# Nanobody variants against small ribosomal subunit protein bS6

The target is small ribosomal subunit protein bS6 from Candidatus Gottesmanbacteria.

Target sequence: MQRKYELMLVLRPDFGIEEKPIREFVKKVSGDREVVELTIMGKKRLAYTIKKQTEGVYVAVTIAGPALKVVELEKQFKQGTDVLRYLLIVKE

Starting nanobody (VHH), numbered sequentially along the chain: ELQLVESGGGLVQAGGSLTVSCAASGSFSYYIAMGWSRQAPGKERELVAEILSSGSLRYADTVKGRFTISRDNAKNTLYLQMNSLKPEDTAMYYCAALAVNLGVRSFDPYWGQGTQVTVSG

Here is the predicted structure of the unmutated complex.
Amino acid sequence: MQRKYELMLVLRPDFGIEEKPIREFVKKVSGDREVVELTIMGKKRLAYTIKKQTEGVYVAVTIAGPALKVVELEKQFKQGTDVLRYLLIVKE
Amino acid sequence: ELQLVESGGGLVQAGGSLTVSCAASGSFSYYIAMGWSRQAPGKERELVAEILSSGSLRYADTVKGRFTISRDNAKNTLYLQMNSLKPEDTAMYYCAALAVNLGVRSFDPYWGQGTQVTVSG
Repeated sequence: MQRKYELMLVLRPDFGIEEKPIREFVKKVSGDREVVELTIMGKKRLAYTIKKQTEGVYVAVTIAGPALKVVELEKQFKQGTDVLRYLLIVKE
Repeated sequence: ELQLVESGGGLVQAGGSLTVSCAASGSFSYYIAMGWSRQAPGKERELVAEILSSGSLRYADTVKGRFTISRDNAKNTLYLQMNSLKPEDTAMYYCAALAVNLGVRSFDPYWGQGTQVTVSG
């Protein structure tokens, strides 16, 4: 079944704002799915400290393709140090 | 734009209770997280409690069992009920949110001006 998602990410600040590393990370997360749109919104303050960080890199992604395994994605984000916060929205 | 306004701070005796409120106004599509942080003079700002969009709650170890975070979606208001207050809870308390507006595709943090809580003991 084909699905469309909006994925909002706040990445650790030393990830930087360069497109290539961010796109590589997003492709790894999306797997066989198409990255329809990627917007790097910049490095911004956090509202409060998360994982000892006071700022993060804000990224909005539109993904289309086979259904994501949400539980596996959440486990991956919690085990790593790259993602401070995320929100996944099913669009269709 | 989302605006956050805190209220309900004040002076309270040790062992007492106090509820602080945060009224949210403006437009947004989703929030990722909303929460309370605090900052005492000469100290770093610390997370007190938060509600994630999933409904999950998190508390700082120093306030577990004493503080309760809750939200009234109808009133767009976030609350922090503080019980068994101690002098070390004295701080400026800030409401904060990470919010998304899909209509204009904005994704931003927001915070208020703070409300002072002073615990005399």

Every structure and effect described here is a computed prediction, and none rests on a binding measurement.

## CDR1, CDR3 and the target's strands

Round 1 makes A33D in CDR1 and F107I in CDR3. For binding to the target, the pair is predicted to be beneficial. Binder A33 only grazes target Y48 and R85, whereas D33 hydrogen-bonds to the tyrosine and forms a salt bridge with the arginine. I107 gives up the phenylalanine's contacts with target L9 and V10, but still lies against M8, M41 and Y58 and keeps the backbone hydrogen bond to K44. Binder L98 loses target R85, and binder P109 loses target Y58. The gain could come from the new polar contacts, the more compact hydrophobe or both. This variant becomes the parent sequence, the base for further edits until another outperforms it.

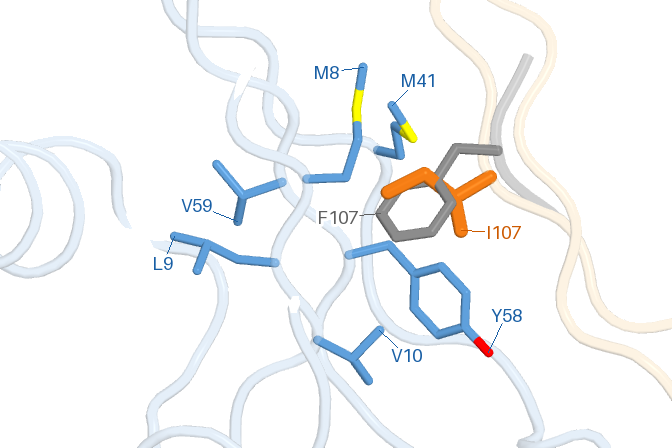
F107I beside target M8, M41 and Y58, with the old side chain gray, the new one orange and target residues blue. Each close-up shows one of several predicted models, with close polar atoms joined by dashes; the description keeps to bonds found in a majority of the models.

Round 2 makes V100I and Y110V, both in CDR3. As I read the prediction, they are a loss for binding. I100 keeps the valine's contact with target M8 and also reaches L87, while V110 loses the tyrosine's glancing contact with target A47. The contacts do not explain the decline, though Y110 may help support the loop.

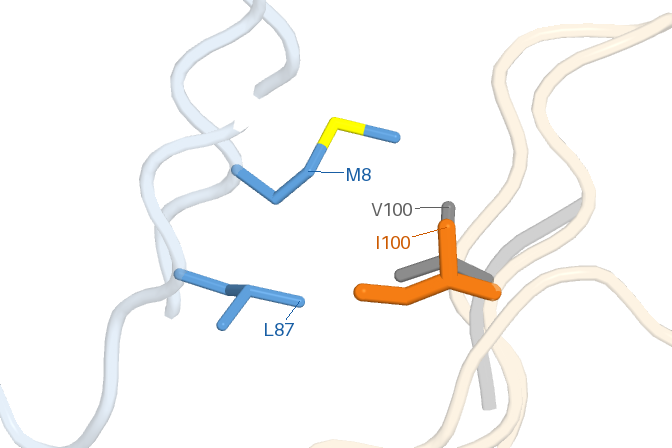
V100I beside target M8 and L87.

Round 3 combines Y30M in CDR1 with S106L in CDR3. In this variant, predicted recognition of the target is far poorer than in the parent sequence. Binder Y30 normally rests on target L87 and I89, and S106 skims target M41. The variant cannot be placed reliably, so its contacts are unknown. Flexible methionine may replace the flat ring poorly, but the leucine could also be responsible.

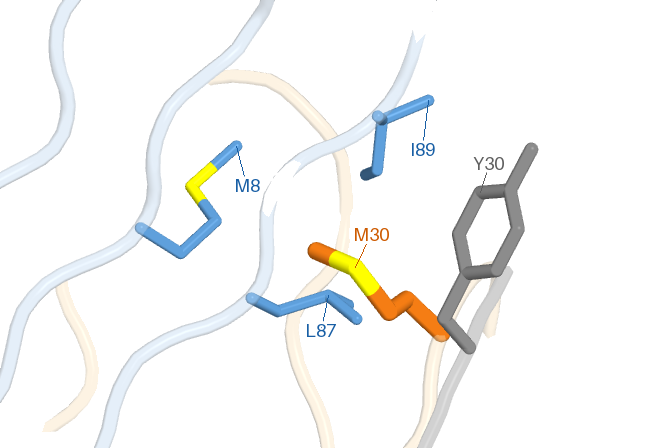
Y30M, overlaid on the parent's pose, near target M8, L87 and I89.

Round 4 makes G35W in CDR1 and A96L in CDR3. Next to the parent sequence, the variant is expected to bind much worse. Binder G35 lies at the edge of target Y48, and A96 sits against target A47 and Y48. With both enlarged, no dependable binding mode emerges, which suggests crowding around this target loop.

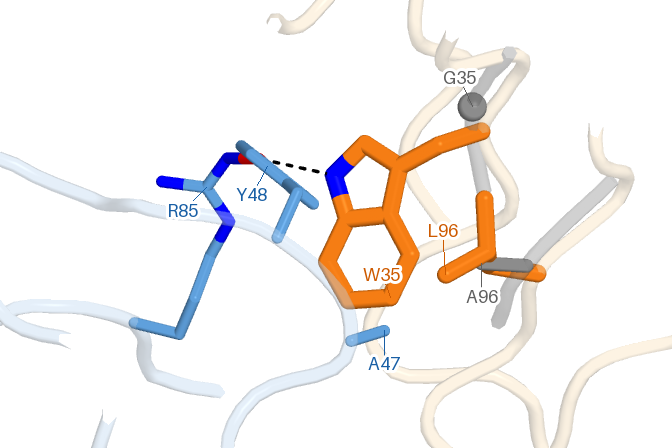
G35W and A96L with target A47, Y48 and R85.

Round 5 pairs V100I with I107E in CDR3. By the prediction, these edits likely make the nanobody a far looser binder than the parent sequence. Its placement becomes uncertain. Since V100I also appears in the milder loss of round 2, suspicion falls on the glutamate, which would put a charge where isoleucine covers the nonpolar surface of target M8, M41 and Y58.

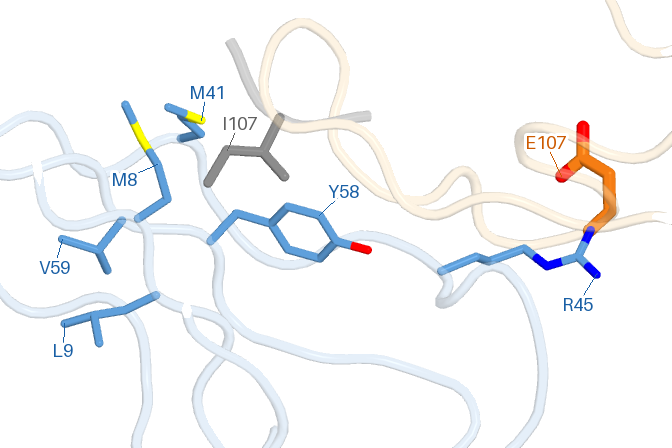
I107E, overlaid on the parent's pose, near target M8, M41 and Y58.

## The target's charged sites and Y48 loop

Round 6 makes S53F in CDR2 and R105H in CDR3. For binding, the computed effect is harmful. F53 settles on target L87, which the serine hardly reaches. H105 still hydrogen-bonds to target T39 and T62, but the arginine's salt bridges to target E6 and E37 give way to a hydrogen bond with E6 and packing alone at E37. Binder I107 also loses its backbone bond to target K44. A mostly neutral histidine probably suits this acidic patch less well.

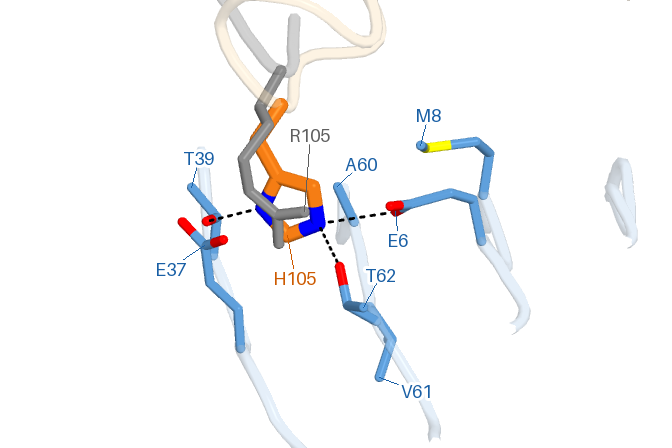
R105H among target E6, E37, T39, A60 and T62.

Round 7 makes A96Y and I107T in CDR3. I read the modelled result as a loss for binding. Y96 keeps the alanine's contacts with target A47 and Y48 and adds a hydrogen bond to Y48, but binder D33 loses its own bond to that tyrosine. T107 holds on to target K44 and Y58 while releasing M8 and M41. Uncovering the methionines is a plausible cost, although packing also shifts elsewhere in all three CDRs.

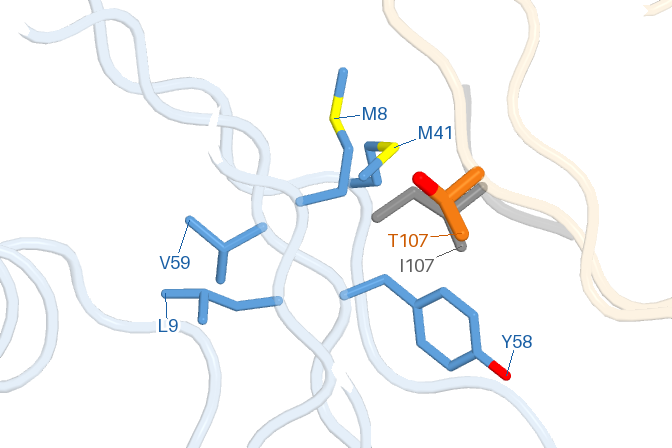
I107T beside target M8, M41 and Y58.

Round 8 makes E50D in CDR2 and D108N in CDR3. In this variant, predicted recognition is about equal to that of the parent sequence. The shorter D50 preserves the hydrogen bond and packing with target Y48 and the salt bridge to target R85. N108 turns the salt bridge with target K44 into a hydrogen bond. Keeping the same partners may explain the tolerance. Neither edit is carried forward.

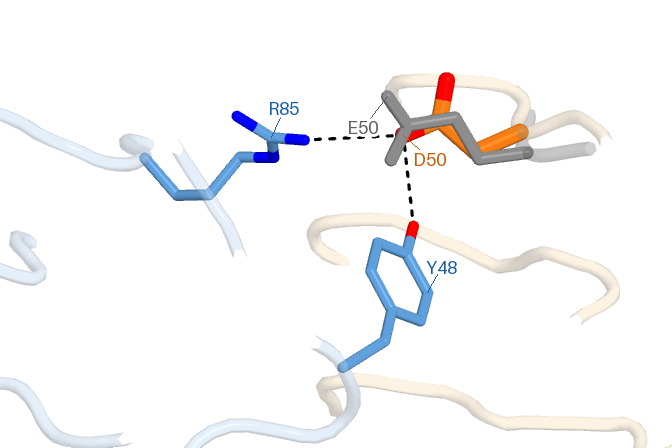
E50D with target Y48 and R85.

Round 9 makes L98E and P109A in CDR3. Next to the parent sequence, the variant is predicted to bind about equally well. Where L98 leans on target Y58, E98 hydrogen-bonds to it and to the backbone of target A47, against which it also packs. A109 retains the proline's contact with A47 and adds target L46. The new hydrogen bonds may just repay the cost of taking a glutamate out of water. The parent sequence stays unchanged.

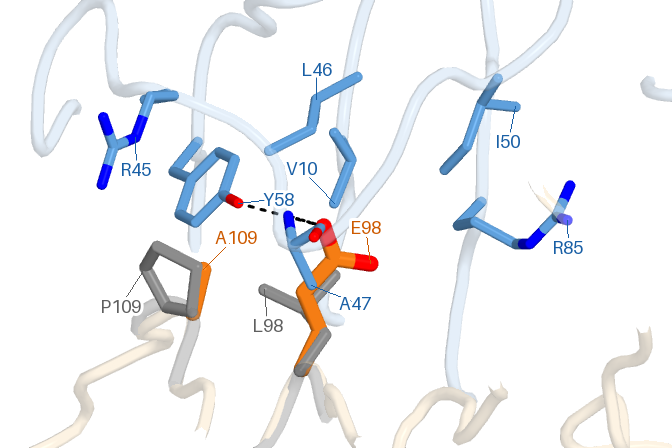
L98E and P109A near target L46, A47 and Y58.

Round 10 makes D33R in CDR1 and I107L in CDR3. Relative to the parent sequence, they are expected to give a much looser binder. No trustworthy complex is obtained. Arginine would bring bulk and positive charge to where the aspartate pairs with target R85, so repulsion is a reasonable guess. Leucine's different branching may also fit target M8, M41 and Y58 less well.

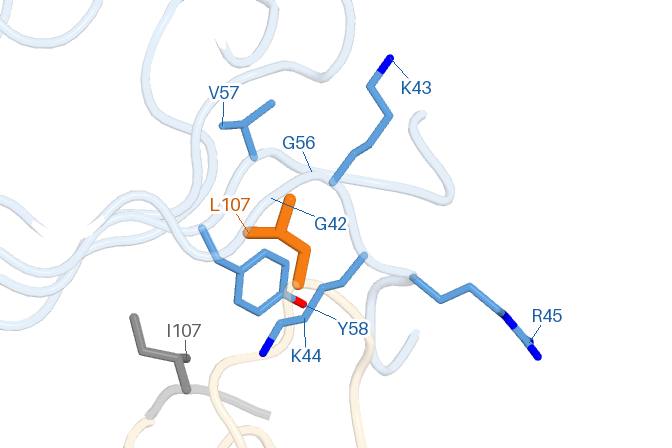
I107L, overlaid on the parent's pose, near target K44, R45 and Y58.

Round 11 makes D33N in CDR1 and R105Y in CDR3. For binding, the pair is predicted to be very harmful. The edits remove the charges that pair with target R85 at one site and with target E6 and E37 at another, and the nanobody's position is left unresolved. As in round 6, losing R105 may be costly, but neither round isolates it.

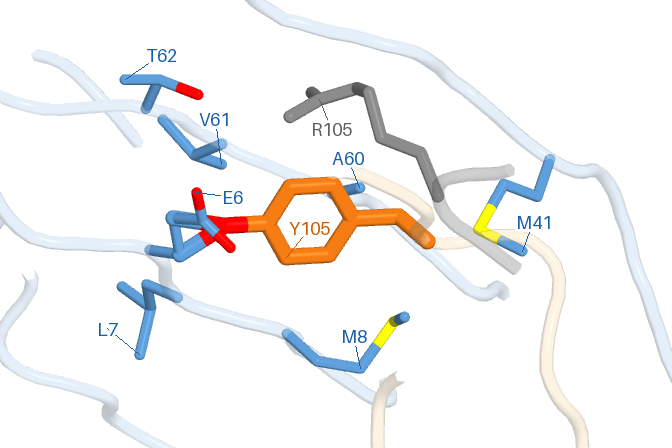
R105Y with target E6, M8, A60 and T62.

## The rim and the surroundings of target R85

Round 12 makes Y31K in CDR1 and P109L in CDR3. To my eye, the prediction shows a large loss for binding. In the parent sequence, Y31 brushes target L87 and P109 rests on target A47; the variant has no reliable placement. Such modest contacts hardly explain the drop, so the aromatic ring or the rigid proline may matter for loop shape.

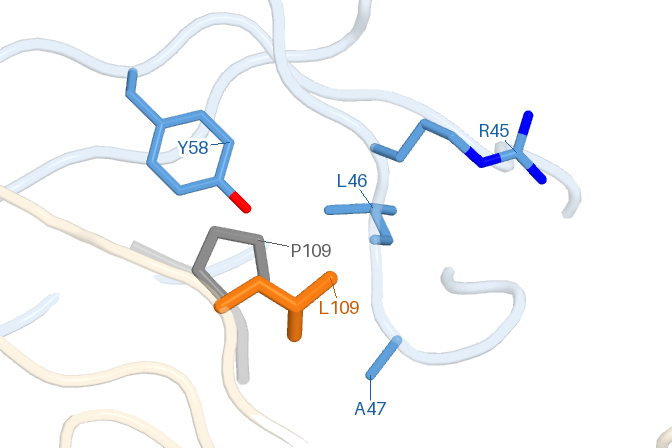
P109L near target R45, L46, A47 and Y58.

Round 13 makes Y31F in CDR1 and L57T in CDR2. In this variant, modelled recognition is improved over the parent sequence. F31 touches target L87 as lightly as the tyrosine does, and neither side chain at binder position 57 makes a lasting target contact. However, binder M34 gains a backbone hydrogen bond to target Y48, hinting at an indirect effect on how CDR1 sits. Both edits enter the parent sequence.

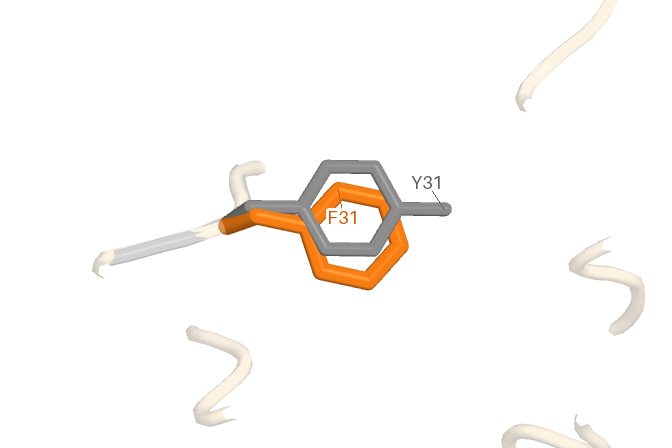
Y31F, with no target residue near enough to be drawn.

Round 14 makes D33G in CDR1 and S106Q in CDR3. Next to the parent sequence, the variant is computed to bind better. G33 surrenders the hydrogen bond to target Y48 and the salt bridge to R85, retaining only faint contact with Y48, and binder R58 now lies near the similarly charged target R85. Meanwhile Q106 lies against target M41, which serine scarcely reaches. That packing, or glycine's backbone freedom, may outweigh the losses, though the contacts do not settle it. The acid at position 33 is evidently dispensable here. Both edits are carried forward.

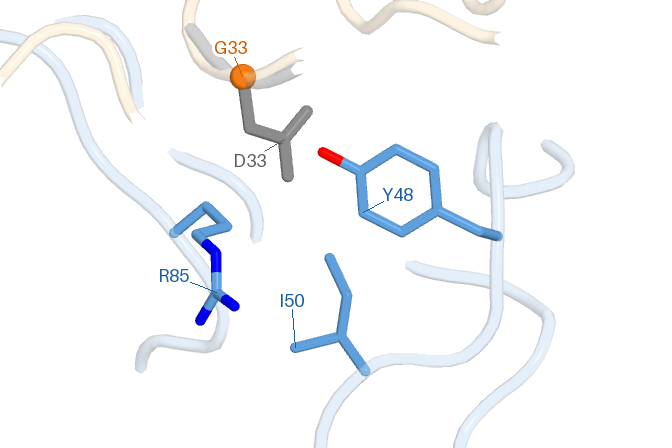
D33G beside target Y48, I50 and R85.

Round 15 makes I32T in CDR1 and L52D in CDR2. The prediction is that these likely make a far looser binder than the parent sequence. Binder I32 and L52 both press against target R85, with I32 also covering L87, and the variant finds no convincing orientation. An acid near arginine looks attractive, but these positions seem to call for nonpolar packing along its long side chain.

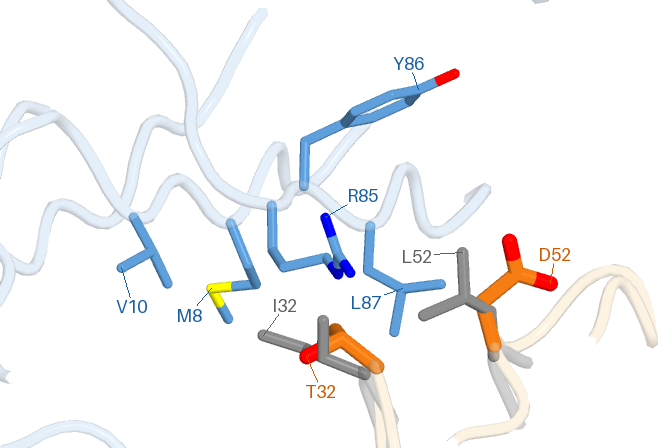
I32T and L52D, overlaid on the parent's pose, near target R85, Y86 and L87.

## The target's A47–Y48 segment and methionine patch

Round 16 makes G33Y in CDR1 and A96V in CDR3. For binding, the expected effect is harmful. Y33 reaches well beyond the glycine, contacting target A47, Y48, I50 and R85 and hydrogen-bonding to the A47 backbone. In exchange, binder V96 and L98 lose target A47, I32 loses target R85, and M34 loses its backbone bond to target Y48. The added bulk appears to displace contacts worth more than those it makes.

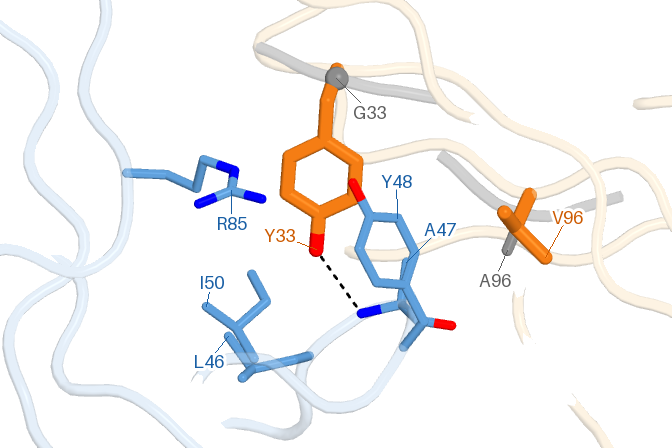
G33Y and A96V with target A47, Y48, I50 and R85.

Round 17 makes Q106Y and I107V in CDR3. In this variant, predicted recognition is much poorer than in the parent sequence. Y106 still meets target M41, and V107 keeps target M8, M41, Y58 and the backbone bond to K44. Only the contact between binder A96 and target Y48 disappears, which leaves the size of the loss largely unexplained.

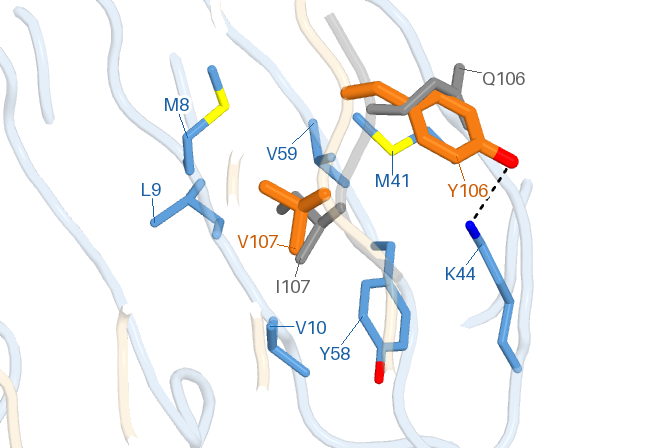
Q106Y and I107V near target M8, M41, K44 and Y58.

Round 18 makes V100L and D108Q in CDR3. Next to the parent sequence, the variant is modelled to bind far worse. Although larger than valine, L100 only grazes target M8 and I89, and Q108 loses the salt bridge to target K44. Binder L102 comes away from target E6 and I89, and M34 loses its bond to target Y48. Round 8 tolerates a neutral residue at 108, so a poorly seated loop seems a likelier cause than lost charge alone.

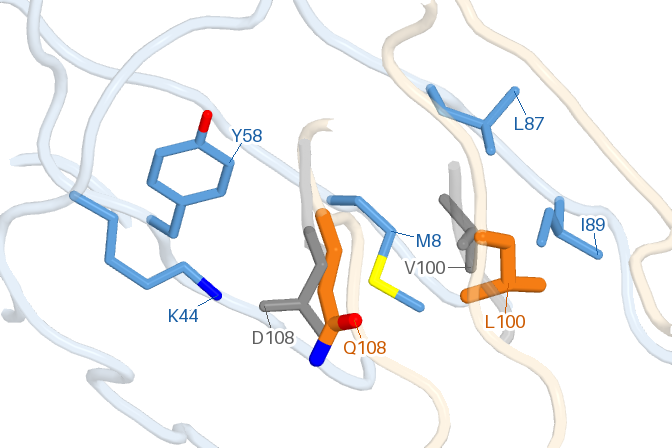
V100L and D108Q with target M8, K44, Y58 and I89.

Round 19 makes G35E in CDR1 and Y110W in CDR3. Relative to the parent sequence, they are predicted to make a much looser binder. Binder G35 and Y110 lightly touch target Y48 and A47 respectively, and the variant yields no credible arrangement. As in round 4, position 35 may lack room for a large side chain, though the tryptophan could contribute.

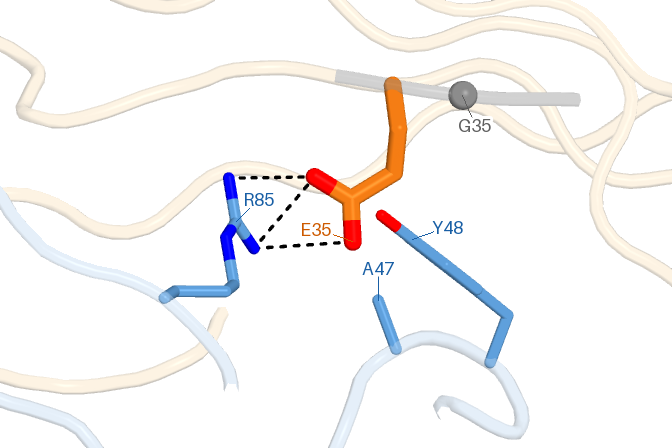
G35E with target A47, Y48 and R85.

## The interface as a whole

The best design of the series comes from round 14 and is predicted to bind far better than the start, from which it differs by Y31F, A33G, L57T, S106Q and F107I.

Its sequence is: ELQLVESGGGLVQAGGSLTVSCAASGSFSYFIGMGWSRQAPGKERELVAEILSSGSTRYADTVKGRFTISRDNAKNTLYLQMNSLKPEDTAMYYCAALAVNLGVRQIDPYWGQGTQVTVSG

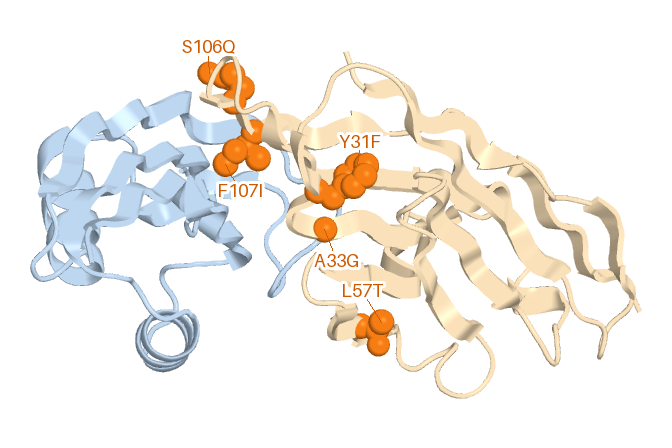
The whole final complex, with the target pale blue, the binder pale orange and side chains that differ from the start as orange spheres.

The predictions favor a binder that covers the target's strands with closely fitted nonpolar side chains. Binder I107 lies on target M8, M41 and Y58, supported by V100 on M8, L98 on Y58 and the long arm of Q106 on M41. Binder Y30, I32 and L102 cover target L87 and I89 between them.

They also favor arginine at binder position 105 for target E6 and E37, an acid at 50 for target Y48 and R85, and hydrophobes at 32 and 52 alongside R85. Target K44 takes a backbone hydrogen bond from binder 107 and a short polar partner, aspartate or asparagine, at 108. Around target A47 and Y48, the preferred arrangement has small binder residues at 33, 35 and 96, a backbone bond from M34, and framework L47 and W111 packed alongside.

Because every round changes two residues, the cautions for single positions are inferences. The predictions argue against bulk at binder 33, 35 and 96, positive charge at 33, polar residues at 32, 52 or 107, and replacing R105. Even conservative swaps of V100 or I107 appear only in variants predicted to bind worse, so a matching chemical class is no assurance of fit.